# A nanobody against a DUF4177 domain-containing protein from Hoylesella

Target sequence (possibly one domain of the protein): MQQKVITIAKRFQAVDQYYLNLDSITKDINDKGWIIKQIISTSFEHQPFGQEARYPVLAVTLLIEHP

Starting nanobody: DVQLVESGGGLVQAGGSLRLSCAASGFTFSNVNMYWGRQAPGKGREWVSGINSSGSKTAYASSVKGRFTISRDNAKNTLYLQMNNLKPEDTALYYCVKQDTDDDDDDDDGIYYFYWGQGTQVTVSS

Here is the predicted structure of the unmutated complex.
């Protein structure tokens, strides 16, 4: 059993609806043999990584586990 | 196997300095953007600083700009964070963060994956 913490960040563009599709992300994680154990945090901000962004970034931090 | 091992944390008085290191292995360090993140007690994880693969571009959260300096030594596979003029609000678990370059797709949808290390504790006393 192995655990990792990852962040998945979506940078939006002008025409986007501001959401993150967790179903597709979960499928990608599961296809690689990992299971999402916990959502640790979420954030929504215009200046990710100290850079100004015209549109916000949605970030989800996950605890994942390889059984 | 990707490994990120942080060190250099500790207890320091306000106004003091610490230098954090992150030893990286299991990937080509010089091809990867690297970051520092932190998590203060009772708060979510936040990005602190970032540096591109060559080290030619750096970025900082507004709360640390002018006090913290990110750097990297690609010959030693090591990421650094020099923290000066430390404040009690800088108290946190500090993490080395790797951007994923082996994603199944390019980042066409604007989705990026980041992997966090185990962290090193920094405690700033007033």
């Amino acid at each position: 059993m192995q655990q990792k913490v990852i962040t998945i960040a979506k940078r939006f563009q002008a025409v986007d609806q501001y959401y993150l599709n967790l179903d597709s992300i979960t499928k990608d994680i599961n296809d690689k043999g990992w299971i999402i154990k916990q959502i640790i945090s979420t954030s929504f901000e215009h200046q990710p990584f100290g850079q100004e962004a015209r549109y916000p970034v949605l970030a989800v931090t996950l605890l994942i586990e390889h059984p | 196997d990707v490994q990120l091992v942080e060190s250099g944390g500790g207890l320091v008085q306000a106004g003091g300095s610490l230098r954090l290191s992150c030893a990286a292995s299991g990937f080509t360090f010089s091809n990867v953007n690297m970051y520092w993140g932190r998590q203060a007690p009772g708060k979510g994880r936040e990005w602190v600083s970032g540096i591109n693969s060559s080290g030619s571009k750096t970025a900082y959260a507004s709360s640390v700009k002018g006090r913290f300096t990110i750097s990297r030594d690609n010959a030693k596979n090591t990421l650094y964070l020099q923290m000066n003029n430390l404040k009690p609000e800088d108290t946190a678990l500090y993490y080395c963060v790797k951007q994923d370059t082996d994603d199944d797709d390019d980042d066409d949808d604007g989705i990026y994956y980041f992997y966090w290390g185990q962290g090193t504790q920094v405690t700033v006393s007033s």

The site centres on a target strand running from Lys4 to Arg11. In the starting design, binder residues Gly110, Tyr112 and Phe114 of CDR3, with framework Trp116, pair with it through backbone hydrogen bonds to target Arg11, Ala9, Thr7 and Val5. Nearby, binder Tyr35, Trp47 and Phe114 rest against Phe49 in a target loop.

Nothing here is measured in a lab: all structures and outcomes are computed predictions. Each trial is compared with the baseline, the best design so far. Numbering is sequential along each chain, not by an antibody scheme, and every swap is in the binder.

## The Phe49 contact and the CDR3 strand

In trial 1, Y35R in CDR1 is predicted to make the binder stickier, and it becomes the baseline. Like the tyrosine, the arginine lies against target Phe49, which now also meets binder Ala59 in place of Phe114. Binder Asp109 loses a hydrogen bond to target Lys10. A cation can interact favorably with an aromatic ring, which may explain the gain.

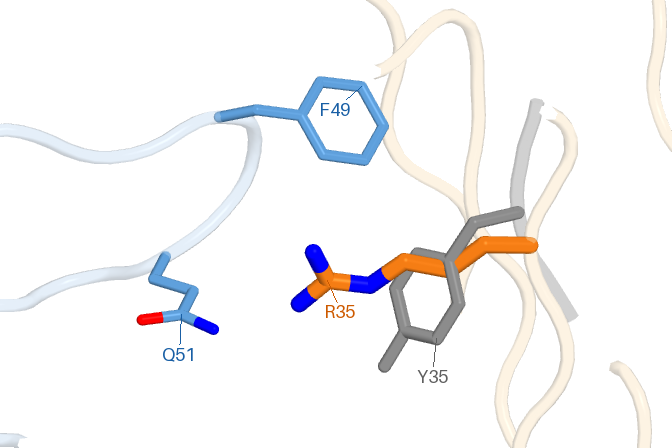
Y35R beside target Phe49 and Gln51, with the old side chain gray, the new one orange and target residues blue. Only one of the repeated predictions is pictured each time, with dashes for its possible hydrogen bonds; the text follows the consensus of the predictions, so the two can differ.

Trial 2 combines S30G, R35Y and I111E. Predicted binding is worse, so the baseline stays. Position 30 makes no steady contact, and position 35 gives up its arginine. Binder Ile111 lay against target Lys10, but the glutamate turns to hydrophobic Ile8, and binder Gly110 loses its backbone bond to target Arg11. The reversal, the glutamate or both could be responsible.

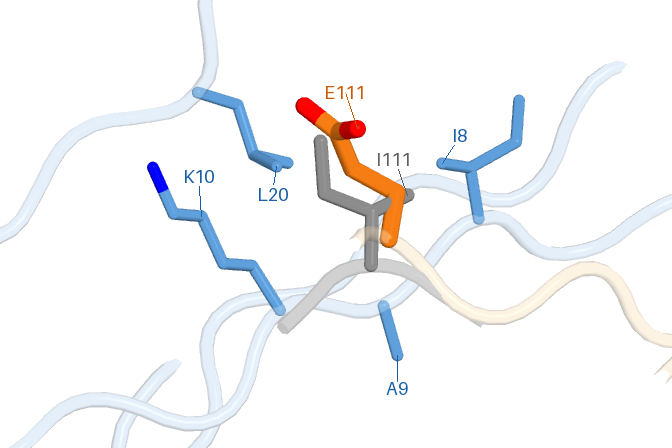
I111E with target Ile8, Ala9, Lys10 and Leu20.

Trial 3 pairs S54D with Y113I. The result is a predicted gain in complex formation, and both swaps are kept. Binder position 54, in CDR2, has no steady contact either way. Binder Tyr113 rested on target Ile8, whereas the isoleucine only grazes Thr7 here. The contacts do not explain the gain, though β-branched residues generally suit strands.

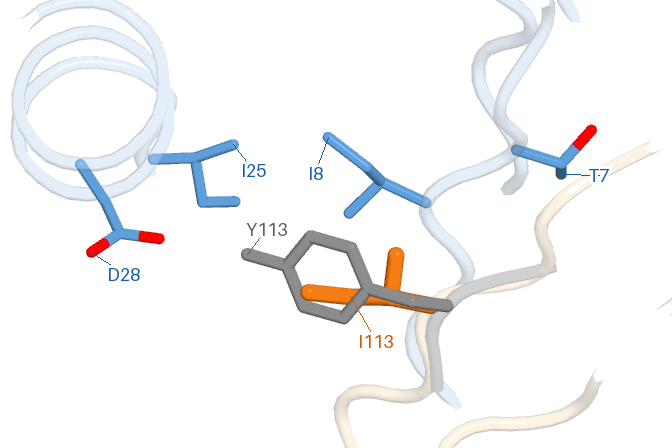
Y113I with target Thr7, Ile8, Ile25 and Asp28.

Under G110F and F114Q, in trial 4, predicted affinity falls steeply and both are dropped. The old residues made backbone bonds to target Arg11 and Thr7, with binder Phe114 also lying against Thr7. The variant has no reliable bound position, so neither swap can be singled out.

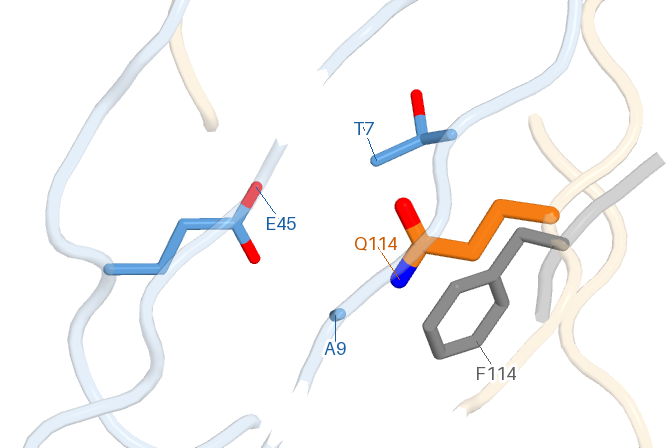
F114Q with target Thr7, Ala9 and Glu45.

In trial 5, G110D, Y112L and F114Y leave the binder about as sticky in the prediction, and the baseline stands. All three backbone bonds survive. Binder Asp110 adds contact with target Arg11, and Tyr114 covers target Thr7 as phenylalanine did, suggesting that either ring will serve.

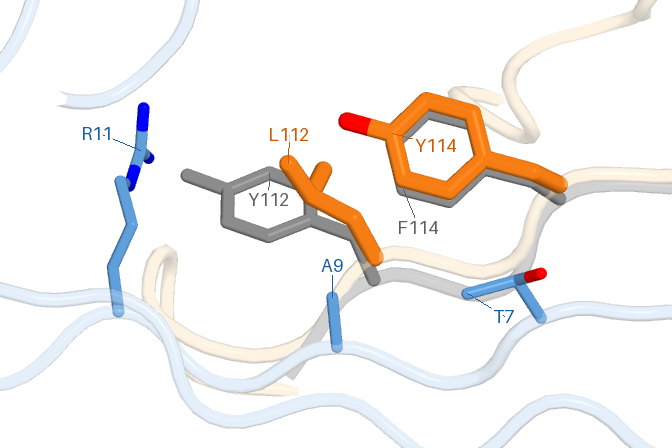
F114Y and Y112L with target Thr7, Ala9 and Arg11.

## Where CDR3 meets the target's Phe12–Gln13 loop

Trial 6 tests G110P. Its predicted binding is better, making it the new baseline. Proline keeps the backbone bond to target Arg11, which it can accept through its carbonyl, and adds contact with Gln13. Binder Asp109 now touches target Phe12 and hydrogen-bonds to the Gln13 backbone. Replacing flexible glycine with a rigid ring probably holds this segment in a suitable shape.

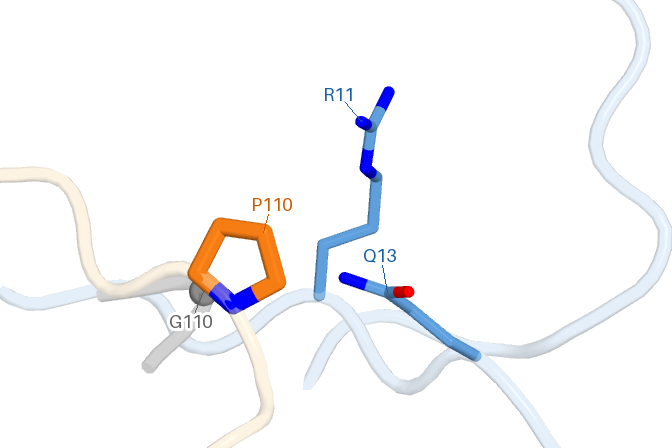
G110P with target Arg11 and Gln13.

Trial 7, D109N, brings a predicted loss and is discarded. The asparagine still touches target Lys10, but leaves Phe12 and Gln13 to hydrogen-bond with Asp16. Binder Pro110 loses both of its contacts, while Ile111 gains target Leu20 and Ile25. Asparagine can donate a hydrogen bond to a carboxylate, and in this setting that seems to draw the loop out of place.

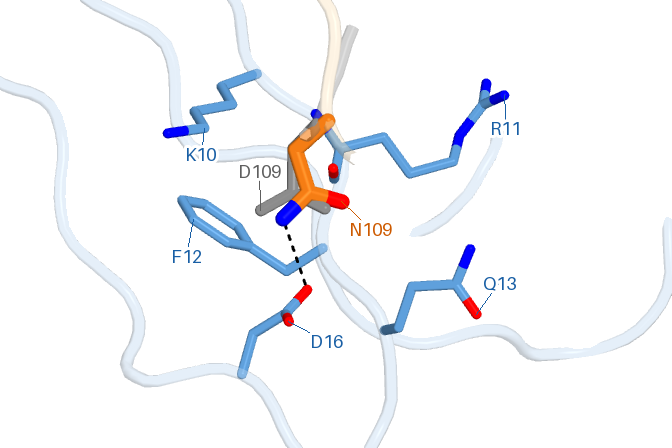
D109N with target Lys10, Arg11, Phe12, Gln13 and Asp16.

Under D100E, T101F and D109N, in trial 8, predicted affinity goes down and the baseline stays. Binder positions 100 and 101 have no steady contact. Asn109 retains target Phe12 this time, but again trades Gln13 for Asp16, and binder Pro110 also leaves Gln13.

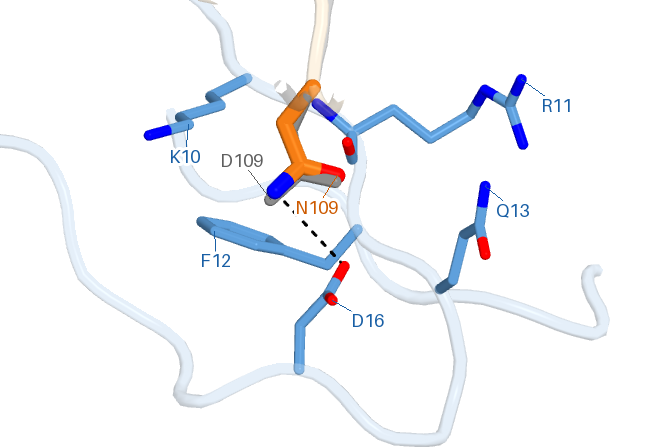
D109N, from the triple swap, with target Lys10 to Gln13 and Asp16.

In trial 9, Y112N makes the binder no more or less sticky in the prediction and is not adopted. The backbone bond to target Ala9 persists, as it did with leucine. This position appears to work mainly through its main chain.

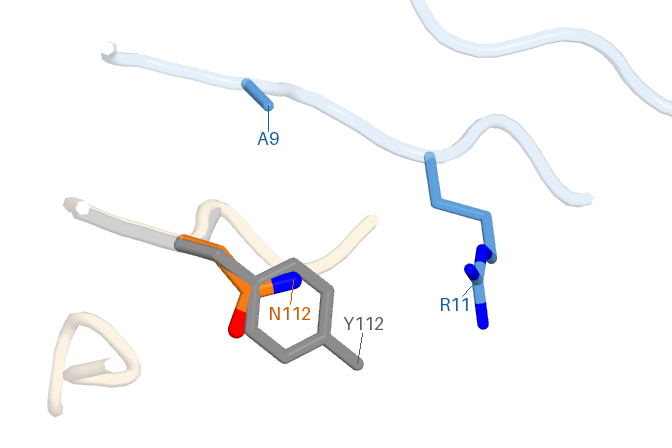
Y112N with target Ala9 and Arg11.

Trial 10 combines D100E and D109N. Predicted binding is worse, and neither is kept. Binder Glu100 makes no steady contact, Asn109 leaves target Phe12 and Gln13 for Asp16, and binder Pro110 releases target Arg11 and Gln13. Trials 7, 8 and 10 all lose the hold on Gln13, a plausible common cause.

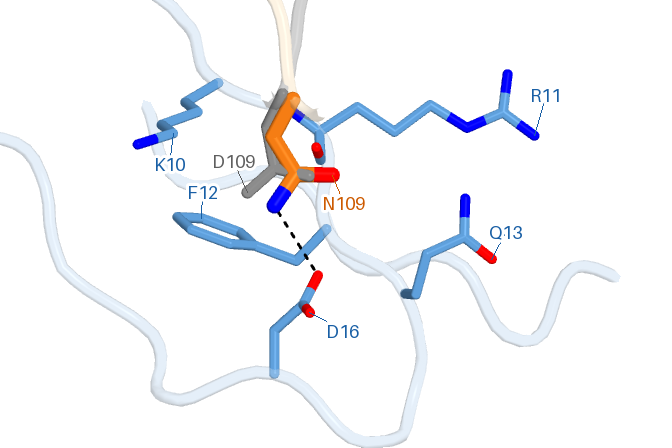
D109N, from the double swap, with target Lys10 to Gln13 and Asp16.

## CDR1, CDR2 and the side chains of the strand

Trial 11, N31D with D54S, makes no appreciable difference to predicted complex formation, so the baseline stands. Neither binder position has a steady contact before or after. Since restoring Ser54 costs nothing evident here, Y113I is the likelier source of the gain in trial 3.

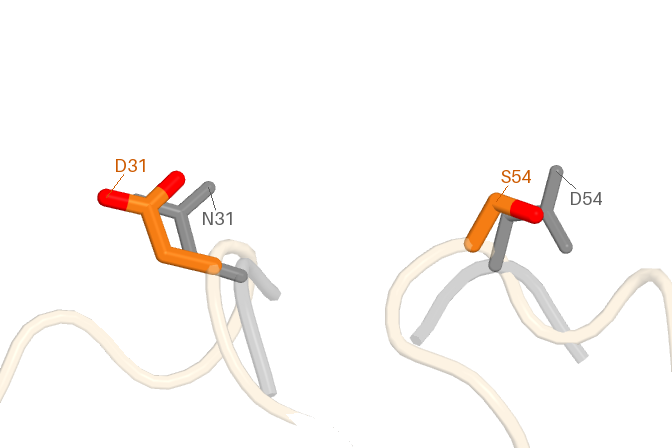
N31D and D54S, with no target residue near enough to draw.

Under I111P, in trial 12, predicted affinity drops sharply and the swap is rejected. Position 111 moves from target Lys10 to Ile8. Binder Pro110 loses its bond to target Arg11, and Asp109 loses target Phe12 and Gln13. A second consecutive proline may distort the strand, besides removing a side chain suited to the hydrocarbon stem of the lysine.

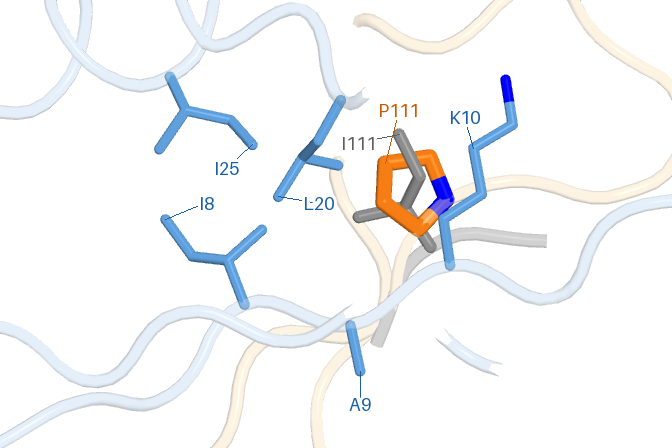
I111P with target Ile8, Ala9, Lys10, Leu20 and Ile25.

In trial 13, F114T is predicted to make the binder far less sticky and is discarded. Phenylalanine bonded to and covered target Thr7, whereas the threonine variant finds no dependable bound position. Threonine favors strands, so the missing ring is the likelier problem.

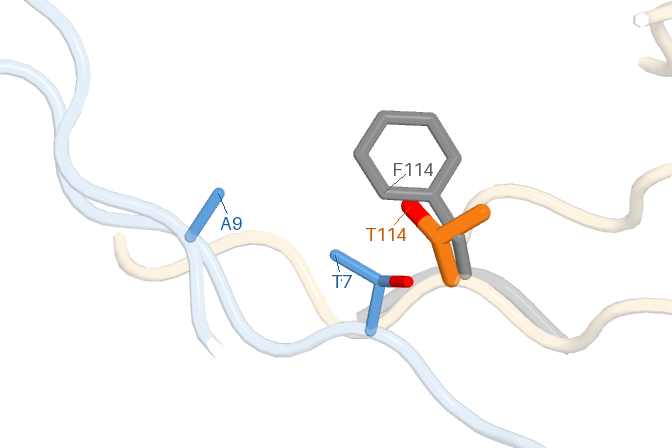
F114T with target Thr7 and Ala9.

Trial 14 tests F114L. Predicted binding is far worse, and the baseline stays. Leucine keeps both contacts with target Thr7, yet the binder shifts: its Tyr112 settles on target Ala9, while Asp109 and Pro110 lose their grip on the target's Phe12–Gln13 loop. Hydrophobicity alone seems insufficient, as only aromatic residues have held up at 114.

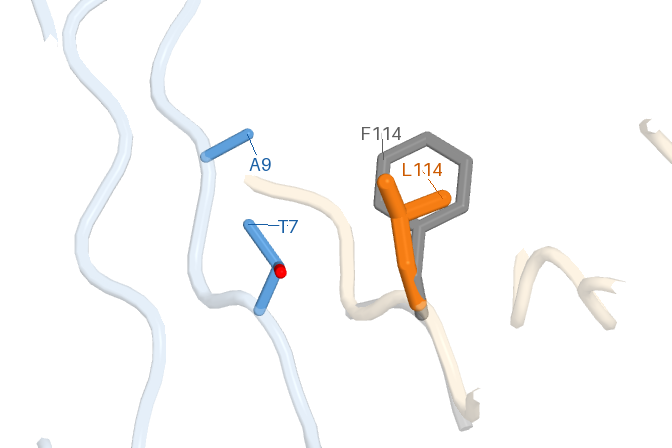
F114L with target Thr7 and Ala9.

Trial 15, A59G with I111A, brings a large predicted loss, and both are dropped. Binder Gly59 scarcely reaches target Phe49, and Ala111 only brushes Ala9 and Lys10. Binder Asp109 gains a salt bridge to Lys10 but leaves Phe12 and Gln13, Pro110 loses its Arg11 bond, and Asp102 nears the like-charged target Asp28. Both swaps remove packing surface, and their effects cannot be separated.

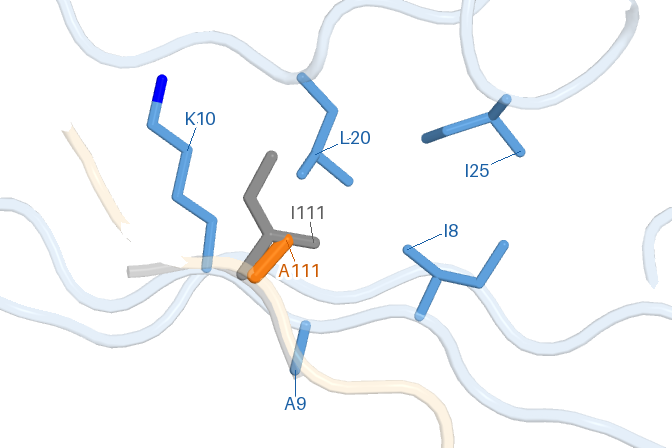
I111A with target Ile8, Ala9, Lys10, Leu20 and Ile25.

Under R35F, in trial 16, predicted affinity falls steeply, so arginine stays. Both side chains lie against target Phe49, and the contacts alone do not explain the difference. Arginine now outperforms both tyrosine and phenylalanine, suggesting that its charge or flexible reach matters.

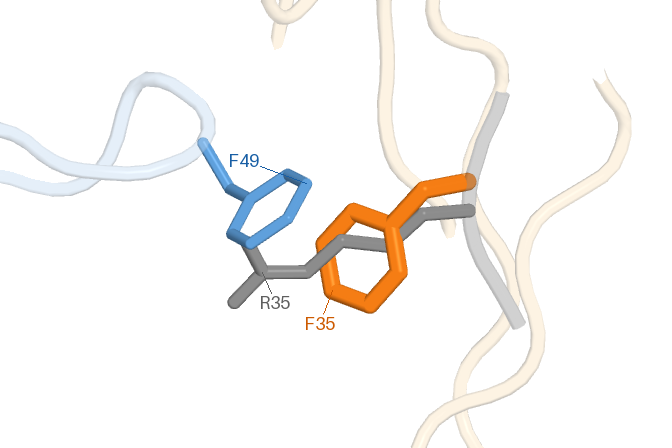
R35F with target Phe49.

## The acidic stretch and the two ends of the strand

In trial 17, V32S, D108G and D109N are predicted to make the binder stickier, and all three enter the baseline. Binder position 32 has no steady contact, and 108 only grazes target Gln13 either way. This time Asn109 keeps the aspartate's contacts with target Lys10, Phe12 and Gln13. Binder Asp105 gains a salt bridge to Lys10 and a hydrogen bond to the target Asn21 backbone. Gly108 may give the loop the freedom to accommodate asparagine, but no trial isolates it.

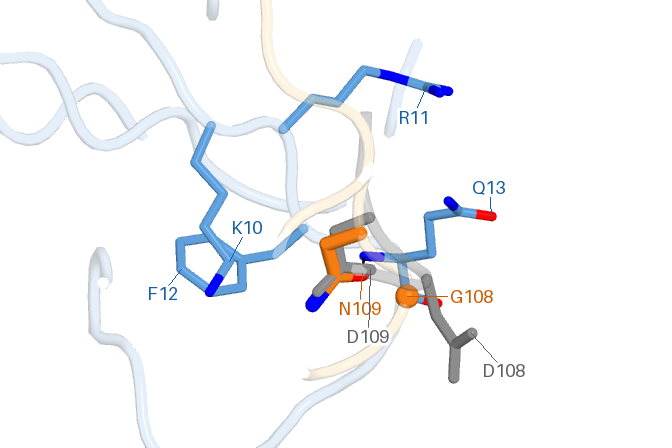
D109N and D108G with target Lys10, Arg11, Phe12 and Gln13.

Trial 18 combines D107H, I113L and Y115R. Predicted binding is far worse, and none is kept. Binder His107 hydrogen-bonds to target Tyr19 but lacks the aspartate's salt bridge to Lys10. Position 113, which rests on target Ile8 in this baseline, moves to Ile6. Position 115 leaves Ile6 and puts a positive charge beside target Lys4, which loses its bonds to binder Asp1 and Val2. Binder Ala59 also slips from target Phe49 to Gly50. Repulsion and lost salt bridges are plausible causes, though the blame cannot be divided.

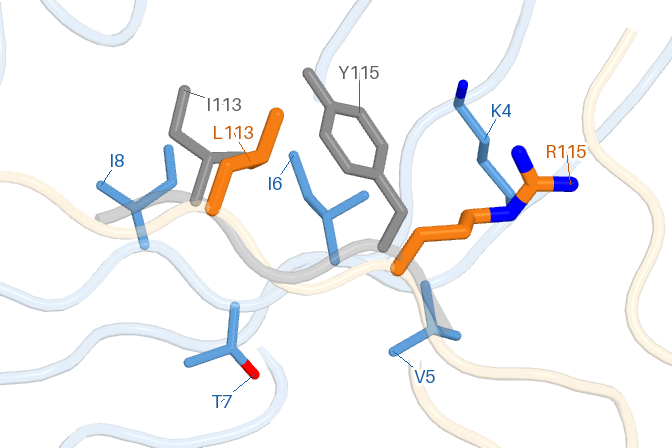
Y115R and I113L with target Lys4, Val5, Ile6, Thr7 and Ile8.

Trial 19, D105N, makes no appreciable difference to predicted complex formation and is not adopted. The asparagine gives up target Lys10 and Asn21 and only skims Ser24 and Ile25, while binder Asp106 loses target Tyr19 and Asn21. These contacts appear dispensable, perhaps because binder Asp107 also pairs with Lys10.

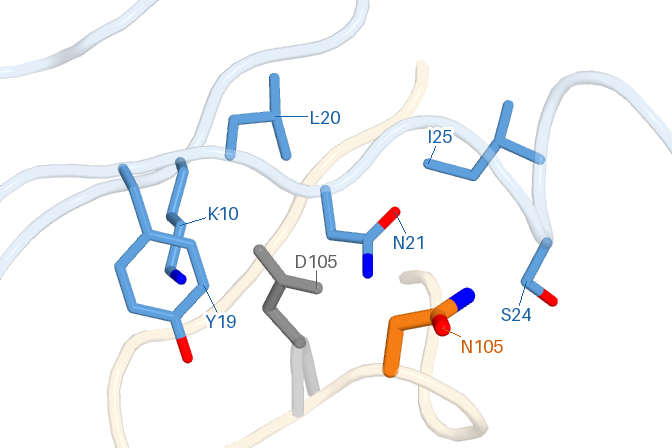
D105N with target Lys10, Tyr19, Leu20, Asn21, Ser24 and Ile25.

## The assembled interface

The best design is that of trial 17, carrying V32S, Y35R, S54D, D108G, D109N, G110P and Y113I. Its modelled interface is confident, and it is predicted to bind far better than the start.

Final nanobody: DVQLVESGGGLVQAGGSLRLSCAASGFTFSNSNMRWGRQAPGKGREWVSGINSDGSKTAYASSVKGRFTISRDNAKNTLYLQMNNLKPEDTALYYCVKQDTDDDDDDGNPIYIFYWGQGTQVTVSS

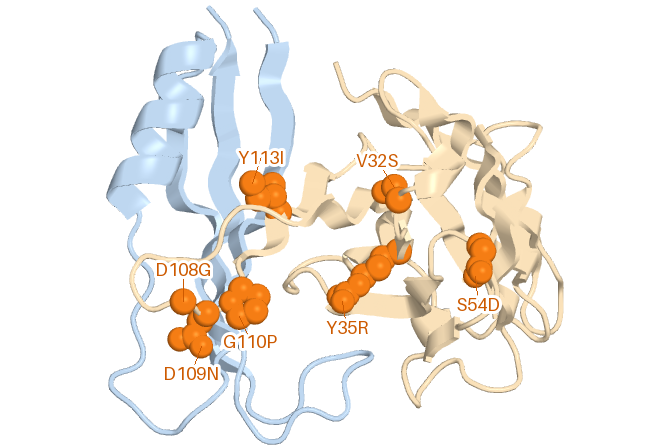
The whole final complex, with the target pale blue, the binder pale orange and side chains that differ from the start as orange spheres.

## What the target wants from a binder

The predictions favor a binder strand that pairs with target Val5, Thr7, Ala9 and Arg11 through the backbones of positions 116, 114, 112 and 110. Along it, they favor an aromatic ring at 114, proline at 110 and isoleucine at 111 against target Lys10. Position 112 is tolerant. Ile113 and Tyr115, against target Ile8 and Ile6, are supported only by combined swaps.

Beyond the strand, they favor binder Arg35 against target Phe49, and a residue at 109 that holds the target Gln13 backbone: aspartate, or asparagine in company with Gly108 and Ser32. Binder aspartates complement target Lys4 and Lys10, though the one at 105 is optional.

They disfavor non-aromatic residues at 114, tyrosine or phenylalanine at 35, proline at 111 and a loop that strays toward target Asp16. On weaker evidence, they also argue against alanine or glutamate at 111 and a positive charge beside target Lys4.